# Fitting a nanobody to primosomal replication protein N

This site asks a binder to meet two kinds of chemistry at once. A helix and its neighboring residues offer aromatic and aliphatic side chains, which need nonpolar cover. Beside them, a strand near the C-terminus offers backbone groups, which need well-aligned hydrogen-bond partners, and charged side chains lie close by.

The target is primosomal replication protein N from Candidatus Kinetoplastibacterium, possibly just one domain of it. Every structure and binding outcome described here comes from computation, and none from experiment.

Target sequence: MNNLEIDVTFIENKGLRYTKTGIPVLEMLLENYSKVMESGLEREVRFQILSVAIGYITDILINMPIGCKFSAKGFIAPAYRGSALLKFHLQEIYNT

Starting nanobody: DVQLVESGGGLVQPGGSLRLSCAASGRTSLGDARGWFRQAPGKEREFVVAISWTGKIYDAVSLEGRFTISRDNAKNTVYLQINSLRPEDTAVYYCASIPAEGLPGRITAEDAEYWGQGTLVTVSS

A model of the two together, with the target as the first chain:
């Protein structure tokens, strides 16, 4: 199971590109800020994550205002084979 | 669960105007367009207009510019302004949520994922 759902702020549109077969790919930077329970203690967490979306969802994201907040579902994968650098592969987006 | 609630229907005279509202509650997909269908007595439910979360508009070819859709993302609400109302506009107006992925050139009721209960618009003579 490799499913991640996080609330995010849209920080940066890093550009649209296309696969060999013409499928759109949007690179972006997203930010999470959340409060989580860890060992009975509340912890504030803030991080930015390199993210990518493919296909139809890019039509929605390409004109997304900077600072817009939404809930995102997807999975985590290496930026390239064998890399410890991870990207979030965004598949679905929802209101918060 | 997503719930769609229409409001603003009523009885109006020809030439009048109405503003319909569709408020969504629950977890709504930003990948959906939100819009309106209508069903006149004895007719099938027909697509009127929809708007994506980012403001892209999908409309039926035959609307003659009398129907204007807008949305307020902060309230998760879409609005349908109907101007120059005619007796043939009499129908139950349904709010719908429509997955925008792979939308055909002609949108039908089978494309909708979620429906409101409808609001009646009656244009009297």
């Amino acid at each position: 199971m490799n499913n991640l759902e996080i609330d995010v702020t849209f920080i940066e549109n890093k550009g649209l590109r296309y696969t060999k077969t013409g499928i759109p790919v949007l690179e972006m930077l997203l930010e999470n800020y959340s409060k989580v329970m860890e060992s009975g203690l509340e912890r504030e967490v803030r991080f930015q994550i390199l993210s990518v979306a493919i296909g139809y969802i890019t039509d929605i994201l390409i004109n997304m205002p900077i600072g817009c907040k939404f809930s995102a579902k997807g999975f985590i994968a290496p930026a390239y084979r064998g890399s410890a650098l991870l990207k979030f592969h965004l598949q679905e987006i929802y209101n918060t | 669960d997503v719930q769609l609630v229409e409001s603003g229907g009523g009885l109006v005279q020809p030439g009048g105007s109405l503003r319909l509202s569709c408020a969504a509650s629950g977890r709504t997909s930003l990948g959906d367009a939100r819009g309106w269908f209508r069903q006149a007595p004895g007719k099938e439910r027909e697509f009127v207009v929809a708007i994506s979360w980012t403001g892209k508009i999908y409309d039926a070819v035959s609307l003659e510019g009398r129907f204007t859709i807008s949305r307020d993302n902060a309230k998760n609400t879409v609005y349908l302004q109907i101007n120059s109302l005619r007796p043939e506009d009499t129908a139950v107006y349904y709010c719908a949520s429509i997955p925008a992925e792979g939308l055909p050139g002609r949108i039908t009721a089978e494309d909708a994922e979620y429906w409101g209960q409808g609001t009646l618009v009656t244009v009297s003579s």

Numbering runs sequentially along each chain, with no antibody scheme. Target residues are always labeled as such, and all others belong to the binder.

In the starting design, CDR1 lies along the target's terminal strand. R27 forms a salt bridge with target E5, near the like charge of target K73, and both R27 and S29 rest against target Y94. T28 hydrogen-bonds to target N95. L30 pairs its backbone with target I93 and sits among target F70, I93, Y94 and N95. In CDR2, W53 covers target M64 and C68, while A100 and E101 of CDR3 meet target Y56.

Each variant is built on, and compared with, the best design so far, called the template.

## 1. A100→I

With A100→I in CDR3, predicted affinity rises. Alanine touches only target Y56, whereas isoleucine keeps that contact and also reaches target I60, one helical turn along. The larger aliphatic side chain probably covers nonpolar surface that a methyl group leaves open. This variant becomes the template.

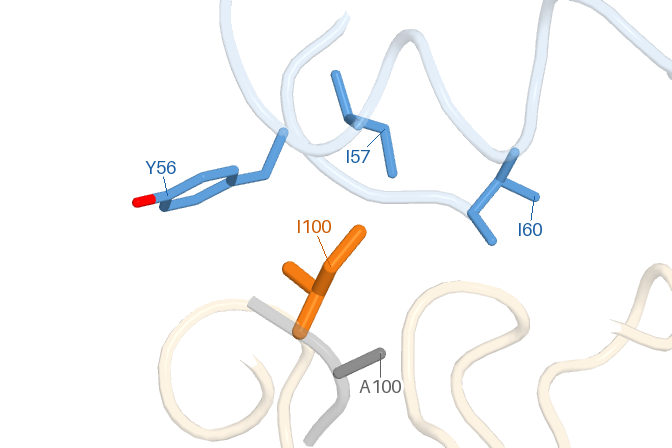
A100→I beside target Y56, I57 and I60, with the old side chain in gray, the new one in orange and target residues in blue. Only one of the repeated predictions is pictured each time, with dashes for its possible hydrogen bonds; a bond that most other predictions lack is treated as absent in the text.

## 2. R27→S

R27→S is predicted to be strongly deleterious. Arginine supplies the salt bridge to target E5 and lies against target Y94, and with serine the nanobody can no longer be placed reliably on the target. A short, neutral side chain presumably does neither job. The template keeps R27.

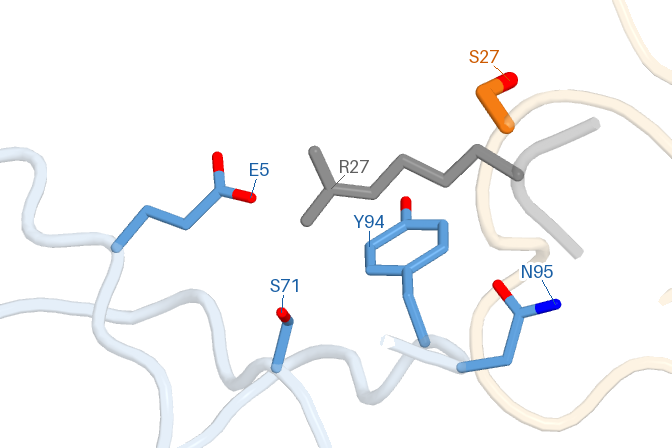
R27→S laid onto the template's pose, near target E5, S71, Y94 and N95.

## 3. S29→V + G31→L + W53→T

The combination S29→V + G31→L + W53→T comes out far behind in the prediction and has no dependable binding geometry. In the template, S29 meets target Y94, G31 grazes target I57, I60 and I93, and W53 covers target M64 and C68. Leucine may crowd the space around glycine, and threonine offers much less surface than tryptophan, but their effects cannot be separated. The template is unchanged.

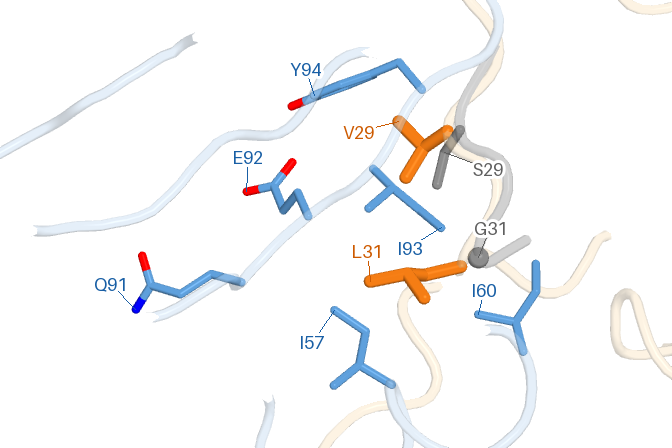
G31→L and S29→V with target I57, I60, I93 and Y94 among the surrounding residues.

## 4. T28→H + S29→M

Predicted affinity falls sharply with T28→H + S29→M. The template's T28 hydrogen-bonds to target N95 through both backbone and side chain, next to the contact between S29 and target Y94. The variant yields no trustworthy complex. Bulkier side chains might disturb the alignment of CDR1 with the strand, though either mutation could be responsible. Neither is kept.

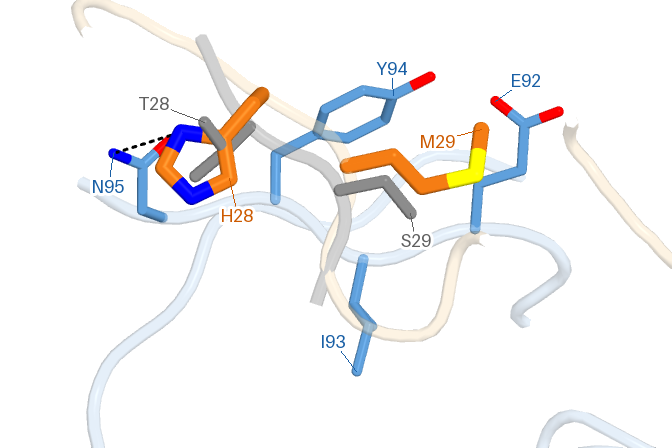
T28→H + S29→M alongside target E92, I93, Y94 and N95.

## 5. T28→E + P104→I

The variant T28→E + P104→I is predicted to bind far more weakly and is dropped. It alters both the CDR1 partner of target N95 and a CDR3 proline resting on target Y56, and its own contacts are too uncertain to read. Glutamate puts a charge where a small hydroxyl group sat, while isoleucine removes proline's backbone constraint. Either could contribute to the loss.

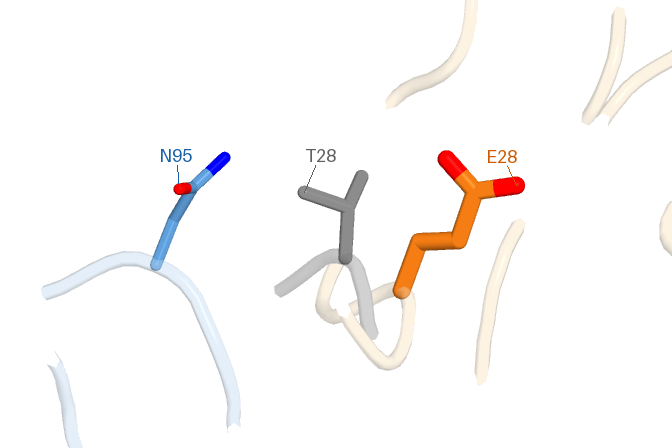
T28→E next to target N95.

## 6. R27→V + S29→Y + T54→Y

Together, R27→V + S29→Y + T54→Y are predicted to be highly deleterious, so the template stands. No convincing docked arrangement emerges. Valine cannot form the salt bridge with target E5, which by analogy with variant 2 may be enough to explain the result. The tyrosines also add bulk where small residues met the target, S29 at target Y94 and T54 at target N63.

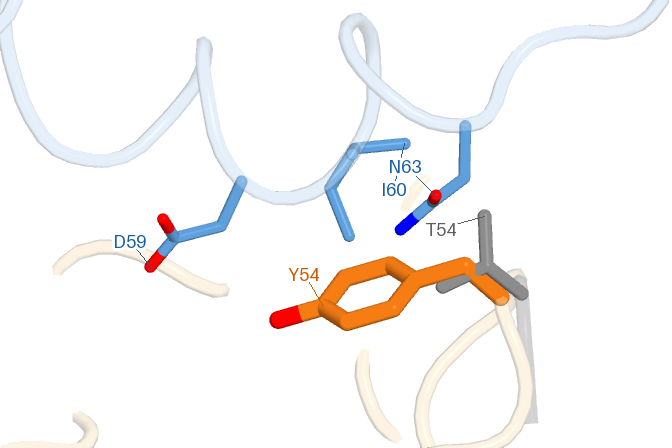
T54→Y superimposed on the template's pose, with target D59, I60 and N63.

## 7. T108→S + E113→D

T108→S + E113→D is predicted to be neutral. Neither CDR3 position makes lasting contact with the target, before or after mutation. Each side chain loses a carbon but keeps its functional group, so the interface plausibly feels little difference. The pair is not carried forward.

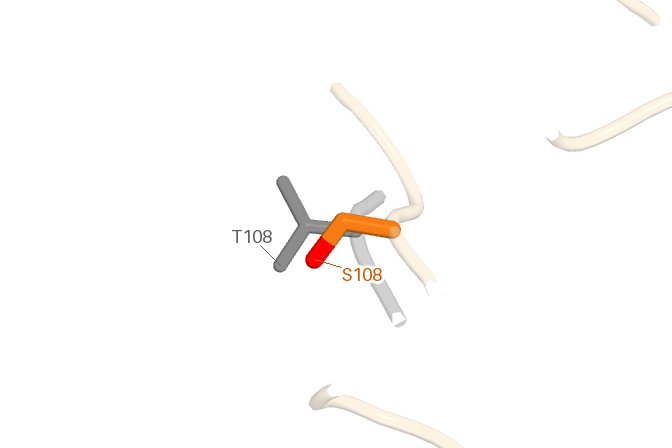
T108→S, with no target residue near enough to be drawn.

## 8. R27→F + W53→F

With R27→F + W53→F, predicted affinity falls steeply, and the template stays. The binding mode is unresolved, leaving only the old contacts as a guide. Phenylalanine cannot replace the charge that R27 presents to target E5. At position 53 it offers a smaller ring in place of the one on target M64 and C68. Given variant 2, losing arginine is the likelier cause.

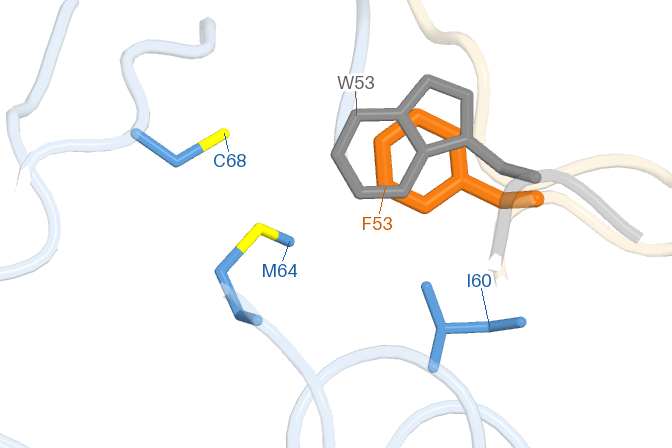
W53→F laid onto the template's pose, facing target I60, M64 and C68.

## 9. L30→Y

On its own, L30→Y comes out far behind in the prediction. Leucine nestles against target I93, Y94 and N95 while its backbone bonds to that of target I93. With tyrosine, the model finds no secure placement. The longer, rigid ring and its hydroxyl probably fit this space poorly and may disrupt the backbone pairing. L30 stays.

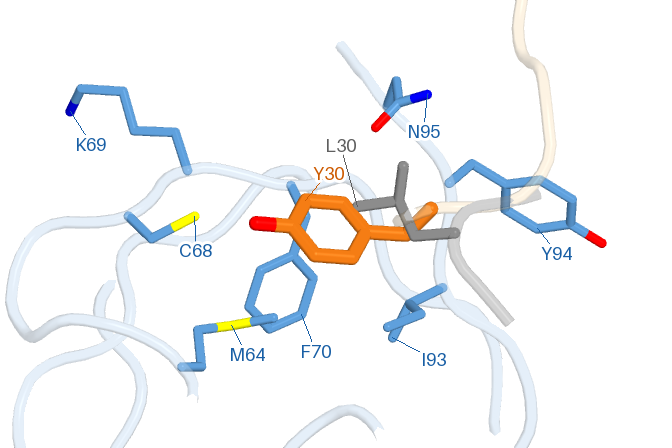
L30→Y among target M64, C68, F70, I93, Y94 and N95.

## 10. S29→N + S52→T

The pair S29→N + S52→T is predicted to be beneficial. N29 rests on target Y94, as serine did. In CDR2, S52 only brushes target I60, whereas T52 packs against it, probably helped by its added methyl group. That is the visible difference, but asparagine may contribute too. Both mutations enter the template.

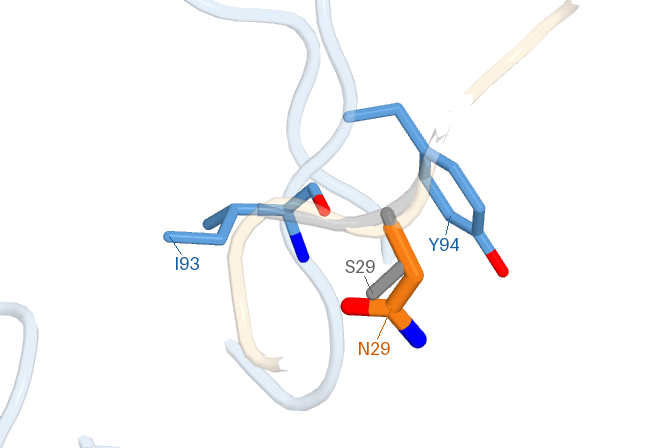
S29→N beside target I93 and Y94.

## 11. T54→V

With T54→V, the nanobody is predicted to bind more tightly. Both residues touch target I60 and N63, so a new partner does not explain the gain. Valine has nearly the shape of threonine, with a methyl in place of the hydroxyl, and may simply be easier to bury beside the target's isoleucine. V54 is carried forward.

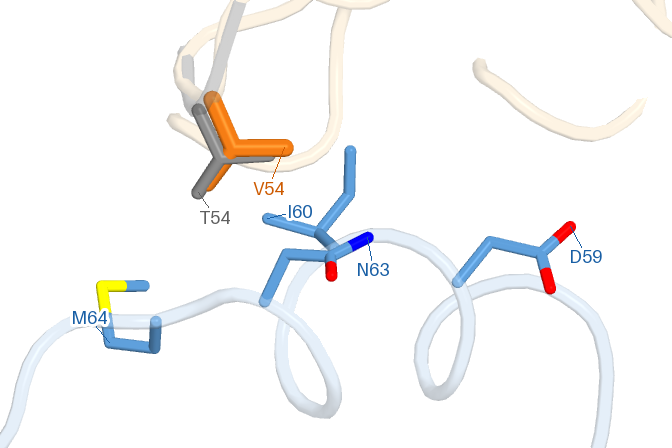
T54→V facing target D59, I60, N63 and M64.

## 12. T28→W + N29→R + P104→R

Predicted affinity falls a long way with T28→W + N29→R + P104→R, and none of them is kept. The loss comes despite added contacts. R29 forms a salt bridge with target E92 while staying on target Y94, R104 forms one with target D59 while staying on target Y56, and L30 picks up target F70.

However, W28 retains only the backbone-mediated bonds to target N95, losing threonine's side-chain hydrogen bond, and T52 loses its packing on target I60. Exposed salt bridges often repay little of their desolvation cost, so these losses may outweigh the gains.

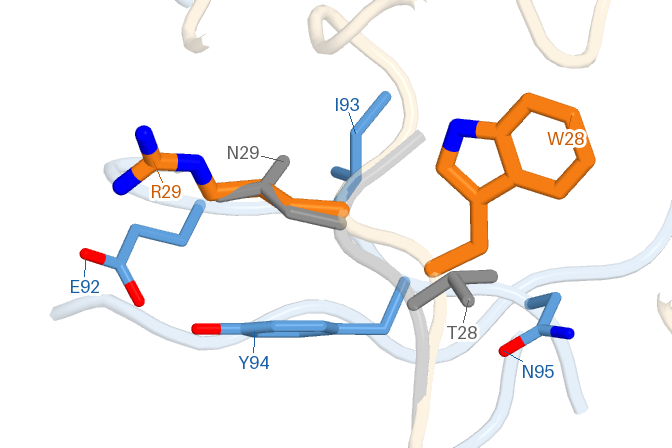
T28→W and N29→R along target E92, I93, Y94 and N95.

## 13. R27→K

R27→K is predicted to bind more weakly. Lysine keeps the salt bridge to target E5, a hydrogen bond to target S71 and the contact with target Y94. The losses appear elsewhere: T52 and I100 come off target I60, and W53 comes off target M64. Arginine's longer reach and flat guanidinium group may help position the nanobody in a way that charge alone does not. The template retains arginine.

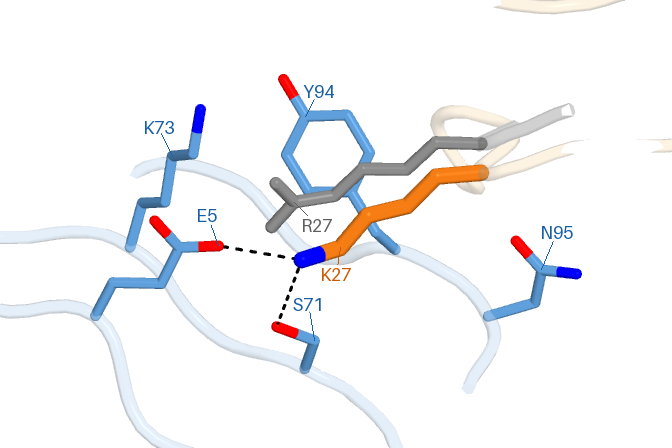
R27→K near target E5, S71, K73, Y94 and N95.

## 14. L30→E + V54→L + E101→K

In the prediction, L30→E + V54→L + E101→K comes out far behind, without a credible bound structure. The mutations put a charge in leucine's place against target I93, Y94 and N95, enlarge the residue on target I60 and N63, and reverse the charge beside target Y56. Burying a carboxylate at position 30 is a plausible culprit, though this variant does not isolate it. The template is unchanged.

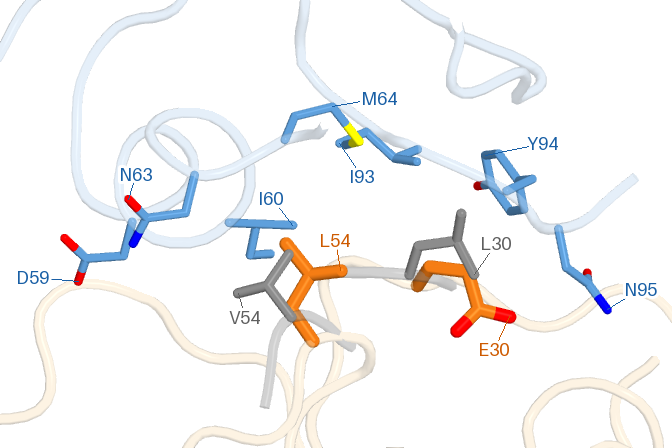
L30→E and V54→L with target I60, N63, M64, I93, Y94 and N95.

## 15. T52→N + W53→F + P104→S

T52→N + W53→F + P104→S comes out ahead in the prediction and becomes the template. N52 holds the contact with target I60, and S104 the one with target Y56. F53 touches target M64 and C68, whereas W53 in the preceding template packs only on the methionine.

The smaller ring may sit better, but the gain belongs to the mutations as a group. Phenylalanine is at least tolerated here, which strengthens the suspicion that R27→F caused the loss in variant 8.

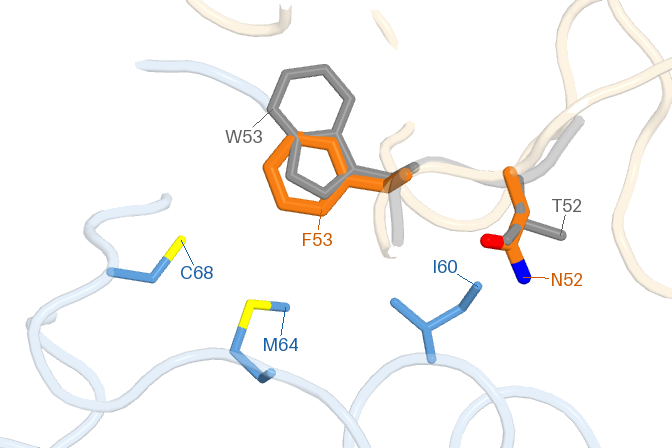
W53→F and T52→N beside target I60, M64 and C68.

## 16. V54→L

Predicted affinity holds about level with V54→L. Leucine keeps target I60 and N63 and extends to target M64. Meanwhile F53 loses that methionine, N52 loses target I60, and G26 loses a backbone hydrogen bond to target N95. The larger side chain seems to redistribute contact without a net benefit, and it now looks an unlikely sole cause of the loss in variant 14. V54 remains.

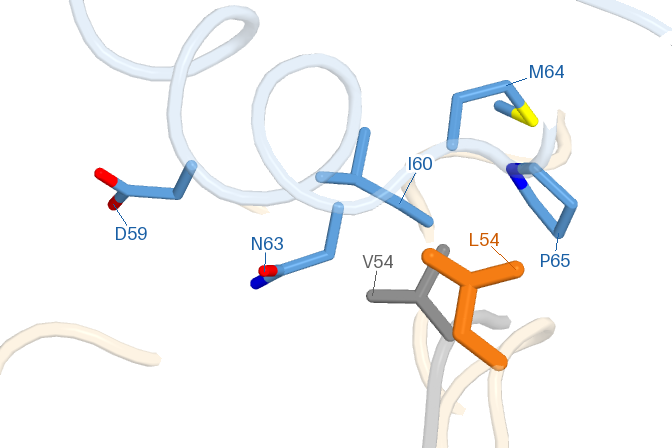
V54→L near target D59, I60, N63, M64 and P65.

## 17. S104→F

S104→F is predicted to be neutral. Phenylalanine lies against target Y56 just as serine does, and it gains no further partner. Such different side chains giving similar results suggests that this position is only loosely constrained. The template keeps S104.

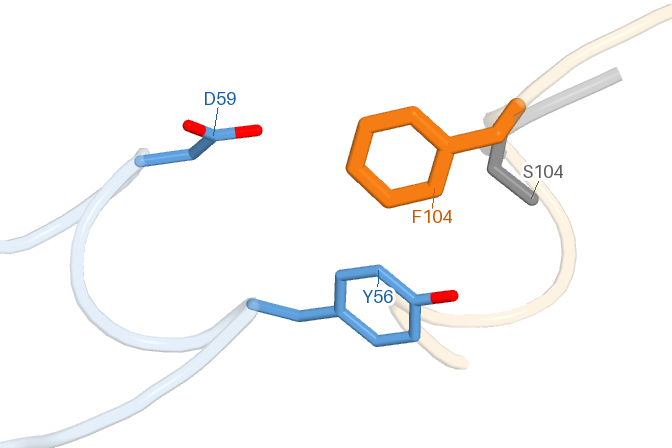
S104→F next to target Y56 and D59.

## The resulting design

The best design overall is variant 15, which differs from the start by S29→N + S52→N + W53→F + T54→V + A100→I + P104→S. It is predicted to bind far more tightly than the starting nanobody, although its interface is modelled with only moderate confidence.

Final sequence: DVQLVESGGGLVQPGGSLRLSCAASGRTNLGDARGWFRQAPGKEREFVVAINFVGKIYDAVSLEGRFTISRDNAKNTVYLQINSLRPEDTAVYYCASIPIEGLSGRITAEDAEYWGQGTLVTVSS

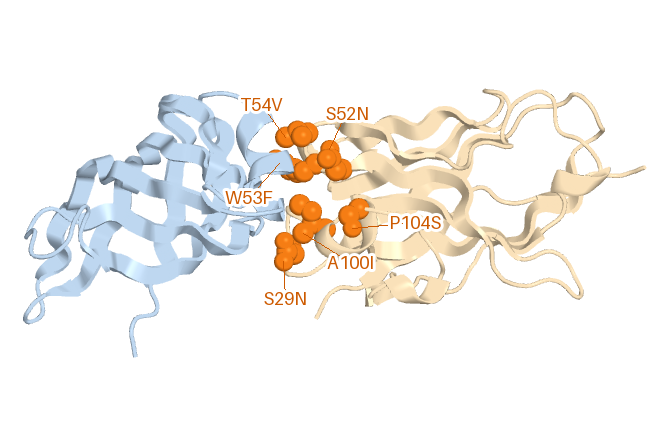
The whole final complex, with the target in pale blue, the binder in pale orange and side chains that differ from the start as orange spheres.

## What this target wants from a binder

Along the terminal strand, the predictions favor preserving the core of CDR1. That means arginine at 27 for target E5 and Y94, threonine at 28 for hydrogen bonds to target N95, and leucine at 30, with its backbone paired to target I93. Single mutations support the choices at 27 and 30. The case for T28, like that for N29 and G31, rests on combined mutations.

Around the helix, the predictions favor nonpolar cover of moderate size. Isoleucine at 100 spans target Y56 and I60, valine at 54 meets target I60 and N63, and each raises predicted affinity on its own. An aromatic ring at 53 suits target M64 and C68, and a compact residue such as asparagine or threonine at 52 reaches target I60. Position 104 accepts either serine or phenylalanine.

The predictions argue against replacing R27, even with lysine, and against tyrosine at 30. More tentatively, they discourage a charge at 30 and bulky or charged residues at 28 and 29. Further bulk at 54 or 104 brings no predicted gain, and new salt bridges appear to be a poor trade for the existing hydrogen bonds and packing.